Side-chain substitutions in a minibinder for a ribosomal subunit interface protein

The target is the ribosomal subunit interface protein from Candidatus Peregrinibacteria.

Target sequence: MLSGTTSPATLPMNIQHFEKGLQYSDRQLMQIARKLGKLATYCKRVKDESSAIRVEAEQRSTKKERDSMKVTVTVELPGKTLRAESRRPNPVEGVDRCIEKLEPQIKRYKEMRMPRQKRTSRSRS

Starting binder sequence: DVFEKIATMSESQRYALLENFAKWLKEQGLAGFLDEKQGDGVSRAEIFYEALTVVAEDPDVRNFAIEVLKRMAKRVGMSMEEFEKLVDEALAQ

Backbone model:
Amino acid sequence: MLSGTTSPATLPMNIQHFEKGLQYSDRQLMQIARKLGKLATYCKRVKDESSAIRVEAEQRSTKKERDSMKVTVTVELPGKTLRAESRRPNPVEGVDRCIEKLEPQIKRYKEMRMPRQKRTSRSRS
Amino acid sequence: DVFEKIATMSESQRYALLENFAKWLKEQGLAGFLDEKQGDGVSRAEIFYEALTVVAEDPDVRNFAIEVLKRMAKRVGMSMEEFEKLVDEALAQ
């Protein structure tokens, strides 16, 4: 009997955080974690062992408080790397915006890897 | 491992773990650690409990909650062996 594919690190996503000019509070980390968990609902390849998510947040020196936080989310997937960035007043909103930008990219990634009919059936009909 | 034990906890056992952590902190002279607000009026105690709940109830984001718990333990100088003892005591309820 083969035990499942359980690993010590578990099956959840591999996420790395990089902060510059700020320090996440424990609250912000929990909020970001929940939001990034949504990526697994869009595409389960995000949970592959070789996959990773990098969240980079940088406090910017700017007069516009609304643009004071630059957030970049990089999603490394089998065969593709996806990326989004945003400028928002705080890193939690920045991650939200990045996820919104990643949604269509993930959709295209899934279409690329889906064995679609290649429209041969359509071109022959 | 200790986080798999947390994943089995009931709501009352998670409260017991929070209380055990509070007692441990008091013994270390860190009684104020859990009362500290995190910028939106949420105490560290509330975040600790939320992290326990995520470990128990939300497998997709479980590793993030585990990381929060590990960061808290490290910040107060608690070893994972000490943390596991608190977990075992809460489970014995």
């Amino acid at each position: 009997m083969l035990s499942g594919t359980t690993s010590p690190a578990t099956l959840p996503m591999n996420i790395q955080h990089f902060e510059k000019g700020l320090q996440y509070s424990d609250r912000q980390l929990m909020q970001i974690a929940r939001k990034l968990g949504k990526l697994a609902t869009y595409c389960k390849r995000v949970k592959d062992e070789s996959s990773a998510i990098r969240v980079e947040a940088e406090q910017r020196s700017t007069k516009k408080e609304r643009d004071s936080m630059k957030v970049t989310v990089t999603v490394e997937l089998p065969g593709k790397t996806l990326r989004a960035e945003s400028r928002r007043p705080n890193p939690v909103e920045g991650v939200d915006r990045c996820i919104e930008k990643l949604e269509p990219q993930i959709k295209r990634y899934k279409e690329m890897r889906m064995p679609r009919q290649k429209r041969t059936s359509r071109s022959r009909s | 491992d200790v986080f798999e034990k947390i994943a089995t906890m009931s709501e009352s056992q998670r409260y017991a773990l929070l209380e055990n952590f509070a007692k441990w902190l008091k013994e270390q002279g860190l009684a104020g650690f859990l009362d500290e607000k995190q910028g939106d009026g949420v105490s560290r105690a509330e975040i600790f409990y939320e992290a326990l709940t995520v470990v128990a109830e939300d497998p997709d984001v479980r590793n993030f909650a585990i990381e929060v718990l590990k960061r808290m333990a490290k910040r107060v100088g608690m070893s994972m062996e000490e943390f596991e003892k608190l977990v075992d005591e809460a489970l014995a309820q």

All structures and binding effects here are computed, and only experiments could confirm them.

1. What happens when the binder takes Ile47→Lys and Val68→Leu together? Ile47, in helix 3, lies against the target's Asp26 and Arg27, and Val68, in helix 4, touches target Met30. Result: Predicted binding is weaker, and the variant cannot be placed reliably on the target. Lysine may be repelled by Arg27, or leucine may crowd Met30, but the pair does not separate these possibilities.

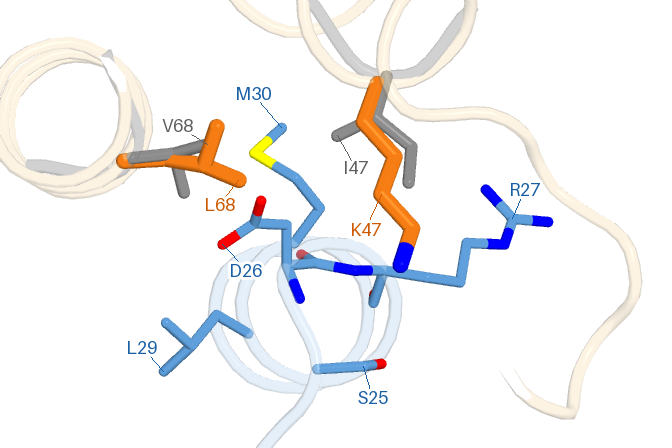
Binder Val68→Leu and Ile47→Lys, laid onto the earlier pose near target Asp26, Arg27, Leu29 and Met30, with old side chains gray, new ones orange and target residues blue. In every panel, a dashed line is a polar contact in that particular model; some don't hold up in repeat predictions, and the text doesn't count them.

2. How does the binder respond to Val54→Arg with Phe64→Tyr? Val54, in helix 3, rests on target Met30, while Phe64, in helix 4, meets target Ile15 and Ala33. Result: The pair weakens predicted binding and leaves the binding arrangement uncertain. Both substitutions bring polar groups to nonpolar contacts, so either could be responsible.

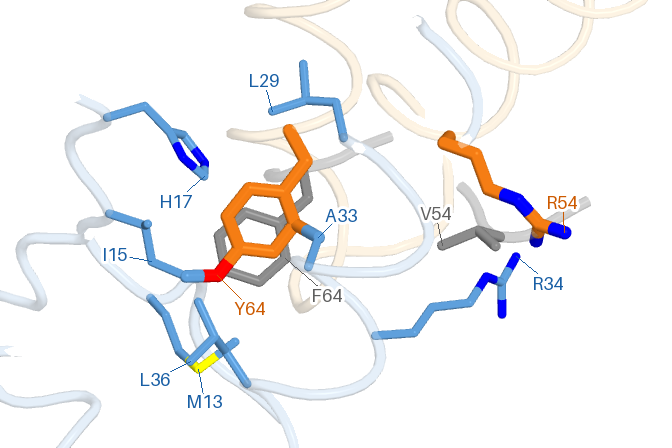
Binder Phe64→Tyr and Val54→Arg, with target residues including Ile15, Leu29, Ala33 and Arg34.

3. What does Glu50→Ile do in the binder's helix 3? The glutamate forms salt bridges with target Arg27 and Arg34 and also leans on Met30. Result: Predicted binding is weaker, with no dependable model of the complex. Isoleucine could suit a methionine neighbor, but it cannot pair with arginines, which is the likely cost.

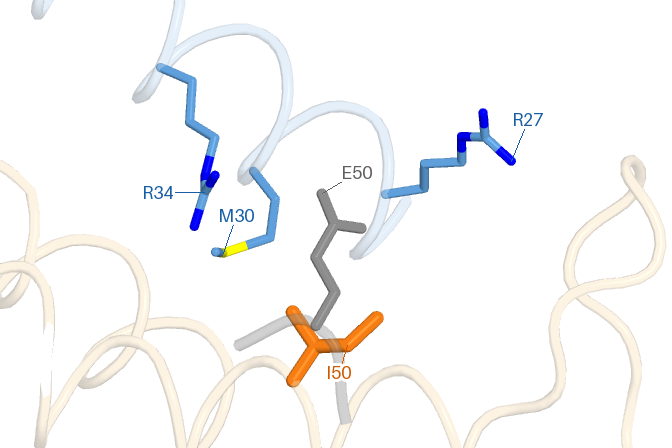
Binder Glu50→Ile beside target Arg27, Met30 and Arg34.

4. And Arg71→Tyr, in the binder's helix 4? The arginine lies along target Leu29. Result: This variant is predicted to bind more weakly, and its position on the target is unresolved. A rigid ring may fit less well than a flexible chain, and it gives up a positive charge near the target's acidic Glu19 and Asp26.

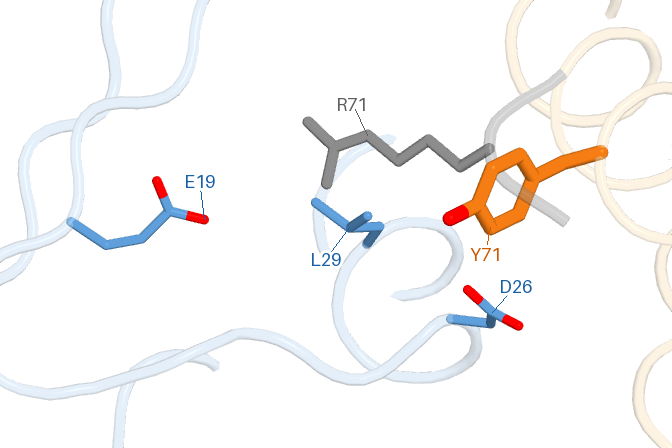
Binder Arg71→Tyr with target Glu19, Asp26 and Leu29.

5. What follows from combining Asp40→Lys and Ala51→Gly in the binder? Asp40, in a loop, makes a salt bridge with target Arg27, and Ala51, in helix 3, only grazes target Met30. Result: Predicted binding weakens, and no trustworthy pose emerges. Lysine turns an attraction to Arg27 into a likely repulsion, while glycine tends to loosen helices. Either or both may matter.

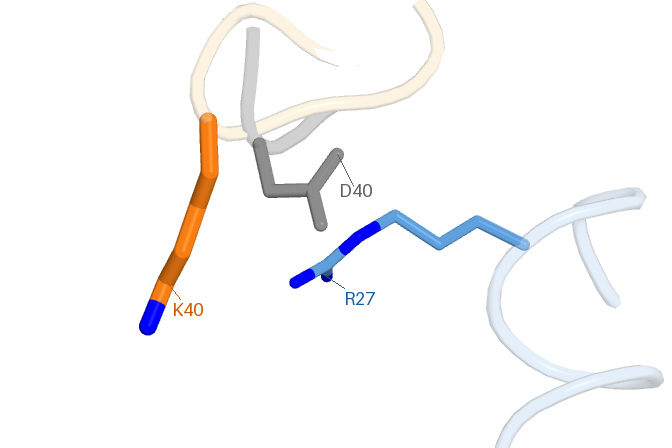
Binder Asp40→Lys next to target Arg27.

6. How does a polar, neutral replacement, Glu50→Asn, fare? Again the binder residue being exchanged is the one that pairs with target Arg27 and Arg34. Result: Predicted binding is weaker, and the docking is uncertain. Asparagine can form hydrogen bonds, but it is shorter and uncharged, so polarity alone appears insufficient.

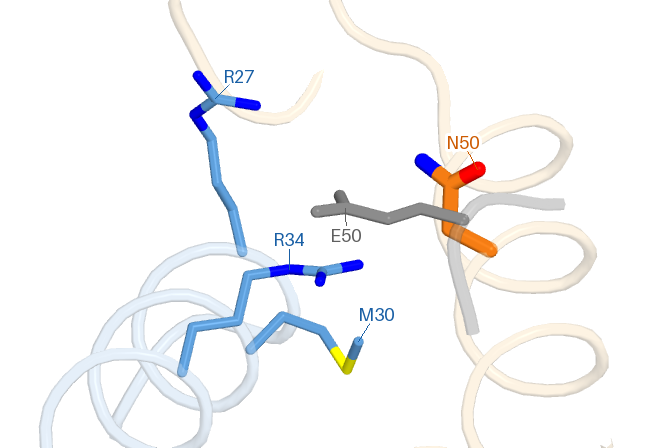
Binder Glu50→Asn with target Arg27, Met30 and Arg34.

7. What about Glu50→Lys, which puts a long, positive side chain in place of the binder's partner for target Arg27 and Arg34? Result: Once more, predicted binding is weaker and no reliable arrangement appears. The hydrophobic, neutral and positive replacements all fall short, which points to the negative charge as the feature that counts.

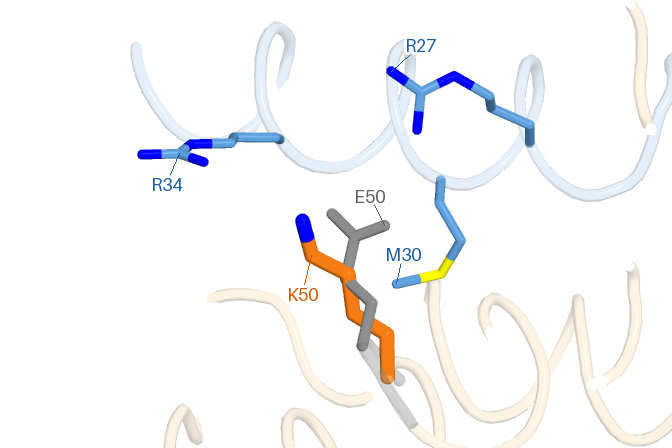
Binder Glu50→Lys near target Arg27, Met30 and Arg34.

8. What is the effect of Ile47→Tyr on its own? The binder's isoleucine sits against target Asp26 and Arg27. Result: The substitution gives weaker predicted binding, without a well-defined complex. Tyrosine can stack against arginine, but this site may favor a compact aliphatic side chain, a reading that also fits the lysine in variant 1.

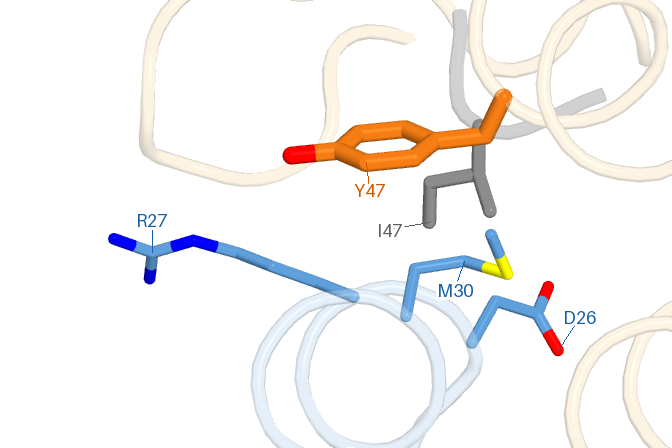
Binder Ile47→Tyr beside target Asp26, Arg27 and Met30.

9. What does the charge reversal Glu67→Arg bring to the binder's helix 4? The glutamate has no lasting contact with the target. Result: Predicted binding is stronger, and this variant becomes the working design. Arg67 lies against target Leu29, and binder Ala51 now rests on target Met30. Arginine's longer chain probably helps by covering the leucine at no cost to an existing contact, and its charge may better suit the target's Glu19.

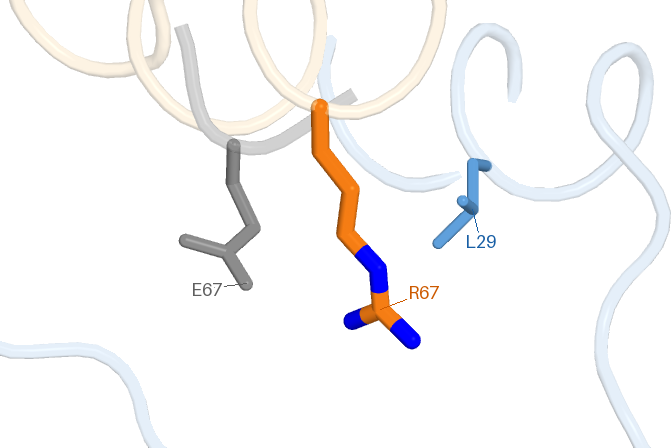
Binder Glu67→Arg with target Leu29.

10. With Arg67 in place, how does the binder take Val42→Leu? This loop valine touches target Arg27. Result: Predicted binding is far weaker than for the working design, and the complex can no longer be modelled with confidence. Leucine is just as nonpolar but longer and differently branched, so the loop may depend on a close fit.

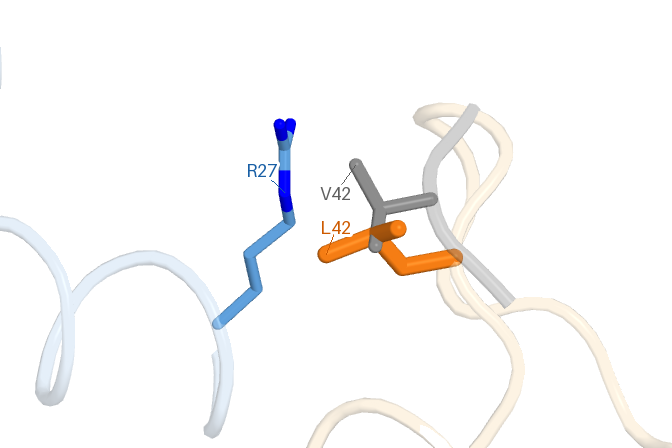
Binder Val42→Leu against target Arg27.

11. What if Ile47→Tyr is joined by Val54→Leu in the binder's helix 3? The original residues meet target Asp26 and Arg27, and target Met30, respectively. Result: Much weaker binding is predicted, with no settled pose. Both side chains grow and could crowd the target's helix. The tyrosine was already unfavorable alone, so leucine's share is unknown.

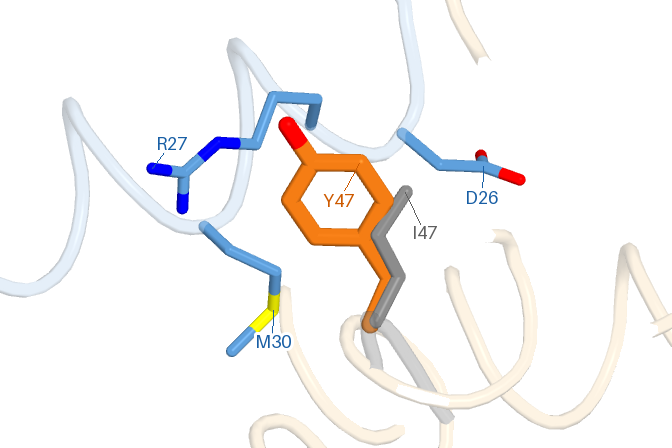
Binder Ile47→Tyr, laid onto the earlier pose, with target Asp26, Arg27 and Met30.

12. How does Val61→Leu play out in the binder's loop just before helix 4? The valine rests on target Ala33. Result: Predicted binding becomes far weaker, and the binder's placement is unreliable. Alanine's small side chain lets a partner come close to the helix, and a longer leucine may prevent that approach.

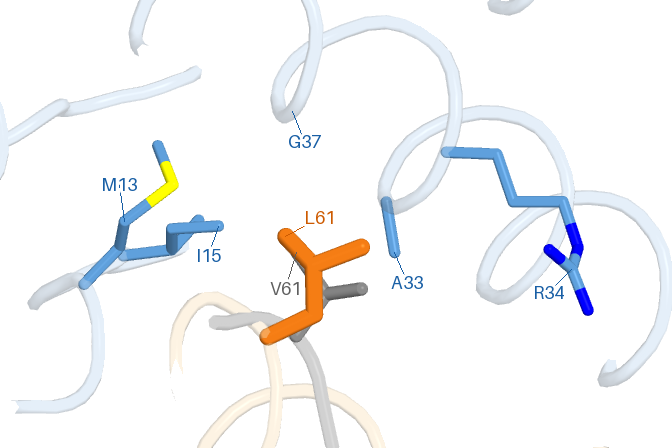
Binder Val61→Leu among target Met13, Ile15, Ala33, Arg34 and Gly37.

13. What comes of Val54→Gln alone, where the binder touches target Met30? Result: The variant is predicted to bind far more weakly and has no convincing pose. A polar amide is probably a poor cover for methionine. The arginine and leucine tried here in pairs are also larger than valine, so size may matter as well.

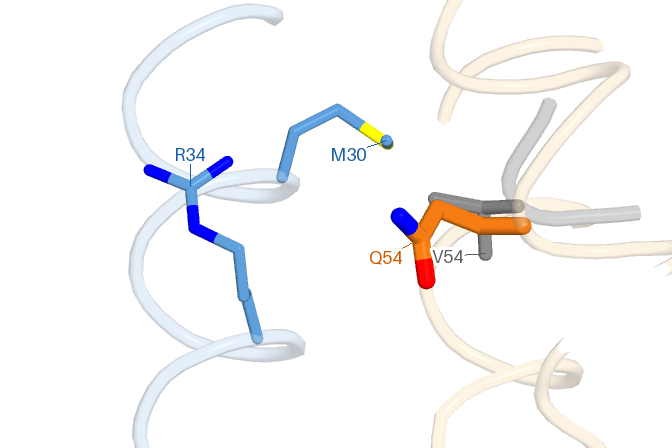
Binder Val54→Gln with target Met30 and Arg34.

14. What does Ala65→Met do in the binder's helix 4? In the working design, this alanine also contacts target Met30. Result: Predicted binding is much weaker, and the arrangement of the complex is in doubt. Methionine matches its neighbor chemically, but binder Ala51, Val54 and Val68 already gather around Met30, probably leaving little room.

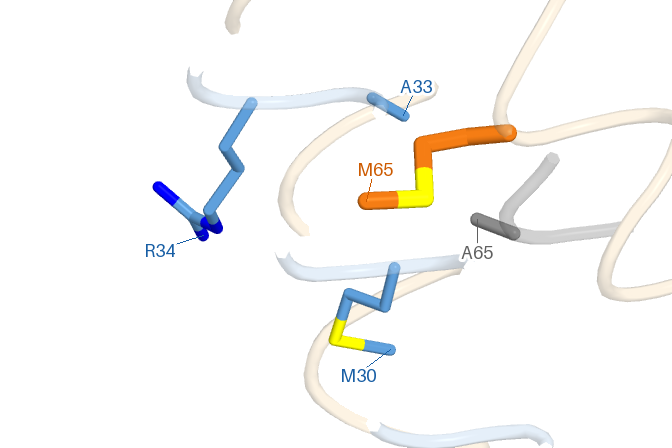
Binder Ala65→Met near target Met30, Ala33 and Arg34.

15. What happens with Asn63→Gln, near the start of the binder's helix 4? The asparagine touched target Pro12 in the starting design but has no persistent contact in the working design. Result: Predicted binding is stronger, so Gln63 is kept alongside Arg67. The glutamine brushes target Ile15, and binder Asp60 gains a hydrogen bond to the backbone of target Met13. The extra reach, together with glutamine's greater preference for helices, may help settle this part of the binder beside the target's strand.

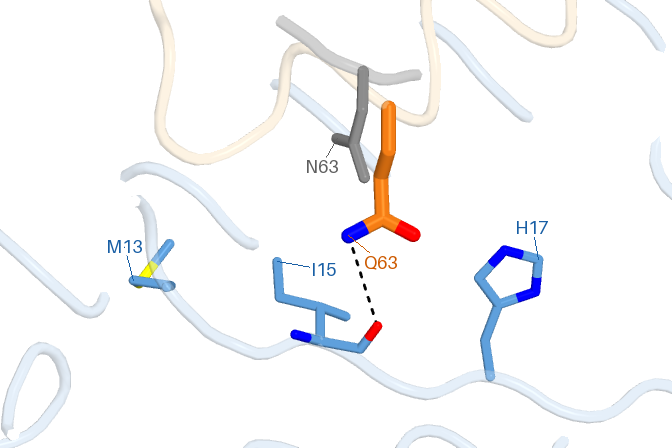
Binder Asn63→Gln with target Met13, Ile15 and His17.

16. How does Phe64→Tyr behave without a second substitution? The binder's phenylalanine now nestles among target Ile15, His17, Leu29, Ala33 and Leu36. Result: Predicted binding is weaker. Tyr64 retains only Ile15 and Ala33. Binder Arg67 loses a salt bridge that the working design makes with target Glu19, binder Ile47 leaves target Asp26, and binder Asp60 now bonds to target Met13 through its own backbone. Binder Val54 and Asp58 gain packing and a salt bridge, respectively, with target Arg34, but these evidently do not compensate. The added hydroxyl probably keeps the ring from seating in this largely nonpolar pocket.

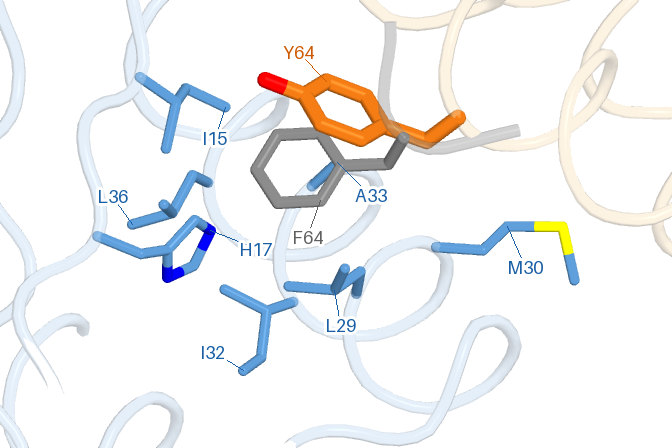
Binder Phe64→Tyr with target residues including Ile15, His17, Leu29, Ala33 and Leu36.

17. What does a negative charge from Gln38→Glu do? This binder loop residue makes only glancing contact with target Arg27. Result: Predicted binding is about the same, and the working design keeps Gln38. Glu38 finds no stable partner, and the pose shifts. Binder Val54 and Asp58 now touch target Arg34, and binder Glu57 forms a salt bridge with it. Meanwhile, the contacts of binder Ile47, Asp60 and Phe64 with target Asp26, the Met13 backbone and His17, respectively, are lost. The gains and losses seem to cancel.

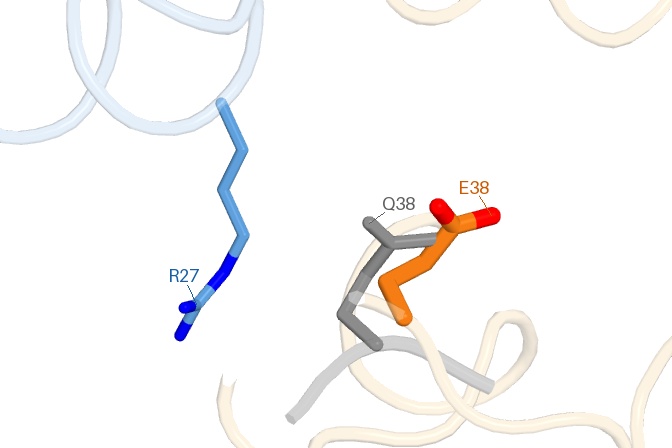
Binder Gln38→Glu near target Arg27.

18. What is the effect of Lys70→Arg together with Ala73→Pro in the binder's helix 4? Neither original residue is in regular contact with the target. Result: Predicted binding is stronger, and both substitutions enter the working design. Neither new residue makes a steady contact. Elsewhere, binder Gln38 settles against target Arg27 and binder Pro59 against target Pro12, while binder Phe64 loses target Leu29. Proline usually disrupts helices and might reshape this one, but the contacts do not clearly explain the gain, and neither substitution can be credited alone.

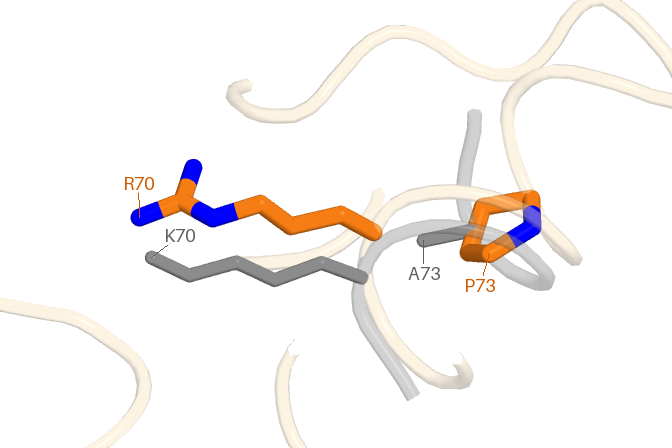
Binder Lys70→Arg and Ala73→Pro, with no target residue close enough to be drawn.

The best design carries Asn63→Gln, Glu67→Arg, Lys70→Arg and Ala73→Pro. Its predicted binding is far stronger than that of the starting design, and its interface is modelled with confidence.

Final binder sequence: DVFEKIATMSESQRYALLENFAKWLKEQGLAGFLDEKQGDGVSRAEIFYEALTVVAEDPDVRQFAIRVLRRMPKRVGMSMEEFEKLVDEALAQ

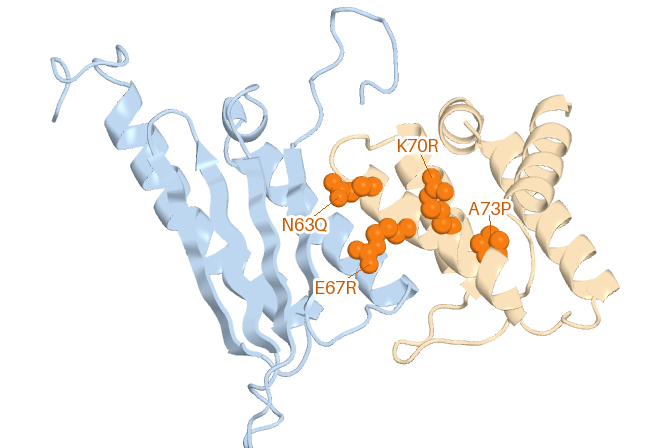
The whole final complex, with the target pale blue, the binder pale orange and side chains that differ from the start shown as orange spheres.

So what does this target want from a binder? The predictions favor a close nonpolar fit along the target helix that runs from Asp26 past Leu36. Small side chains at binder Ala51, Val54, Ala65 and Val68 surround target Met30, Val61 meets target Ala33, and Val42 and Ile47 lie against target Arg27. Binder Phe64 supplies a plain aromatic ring to the pocket formed by target Ile15, His17, Ile32, Ala33 and Leu36.

Around that core, the predictions favor complementary charges. Acidic binder residues face target bases: Asp40 pairs with Arg27, Glu50 with Arg27 and Arg34, and Asp60 with Lys47. Binder arginines face target acids: Arg67 pairs with Glu19 while covering Leu29, and Arg71 and Arg75 pair with Asp26. Polar groups also reach the target's backbone, with binder Asp60, Gln63 and Arg71 hydrogen bonding to Met13, Ile15 and Tyr24, respectively.

The predictions argue against removing the charge at binder position 50, enlarging the side chains at 42, 47, 54, 61 or 65, and placing tyrosine at 64 or 71. Every computed gain comes from positions that had no steady target contact when they were changed, so the favored approach is to preserve the fitted core and explore its margins.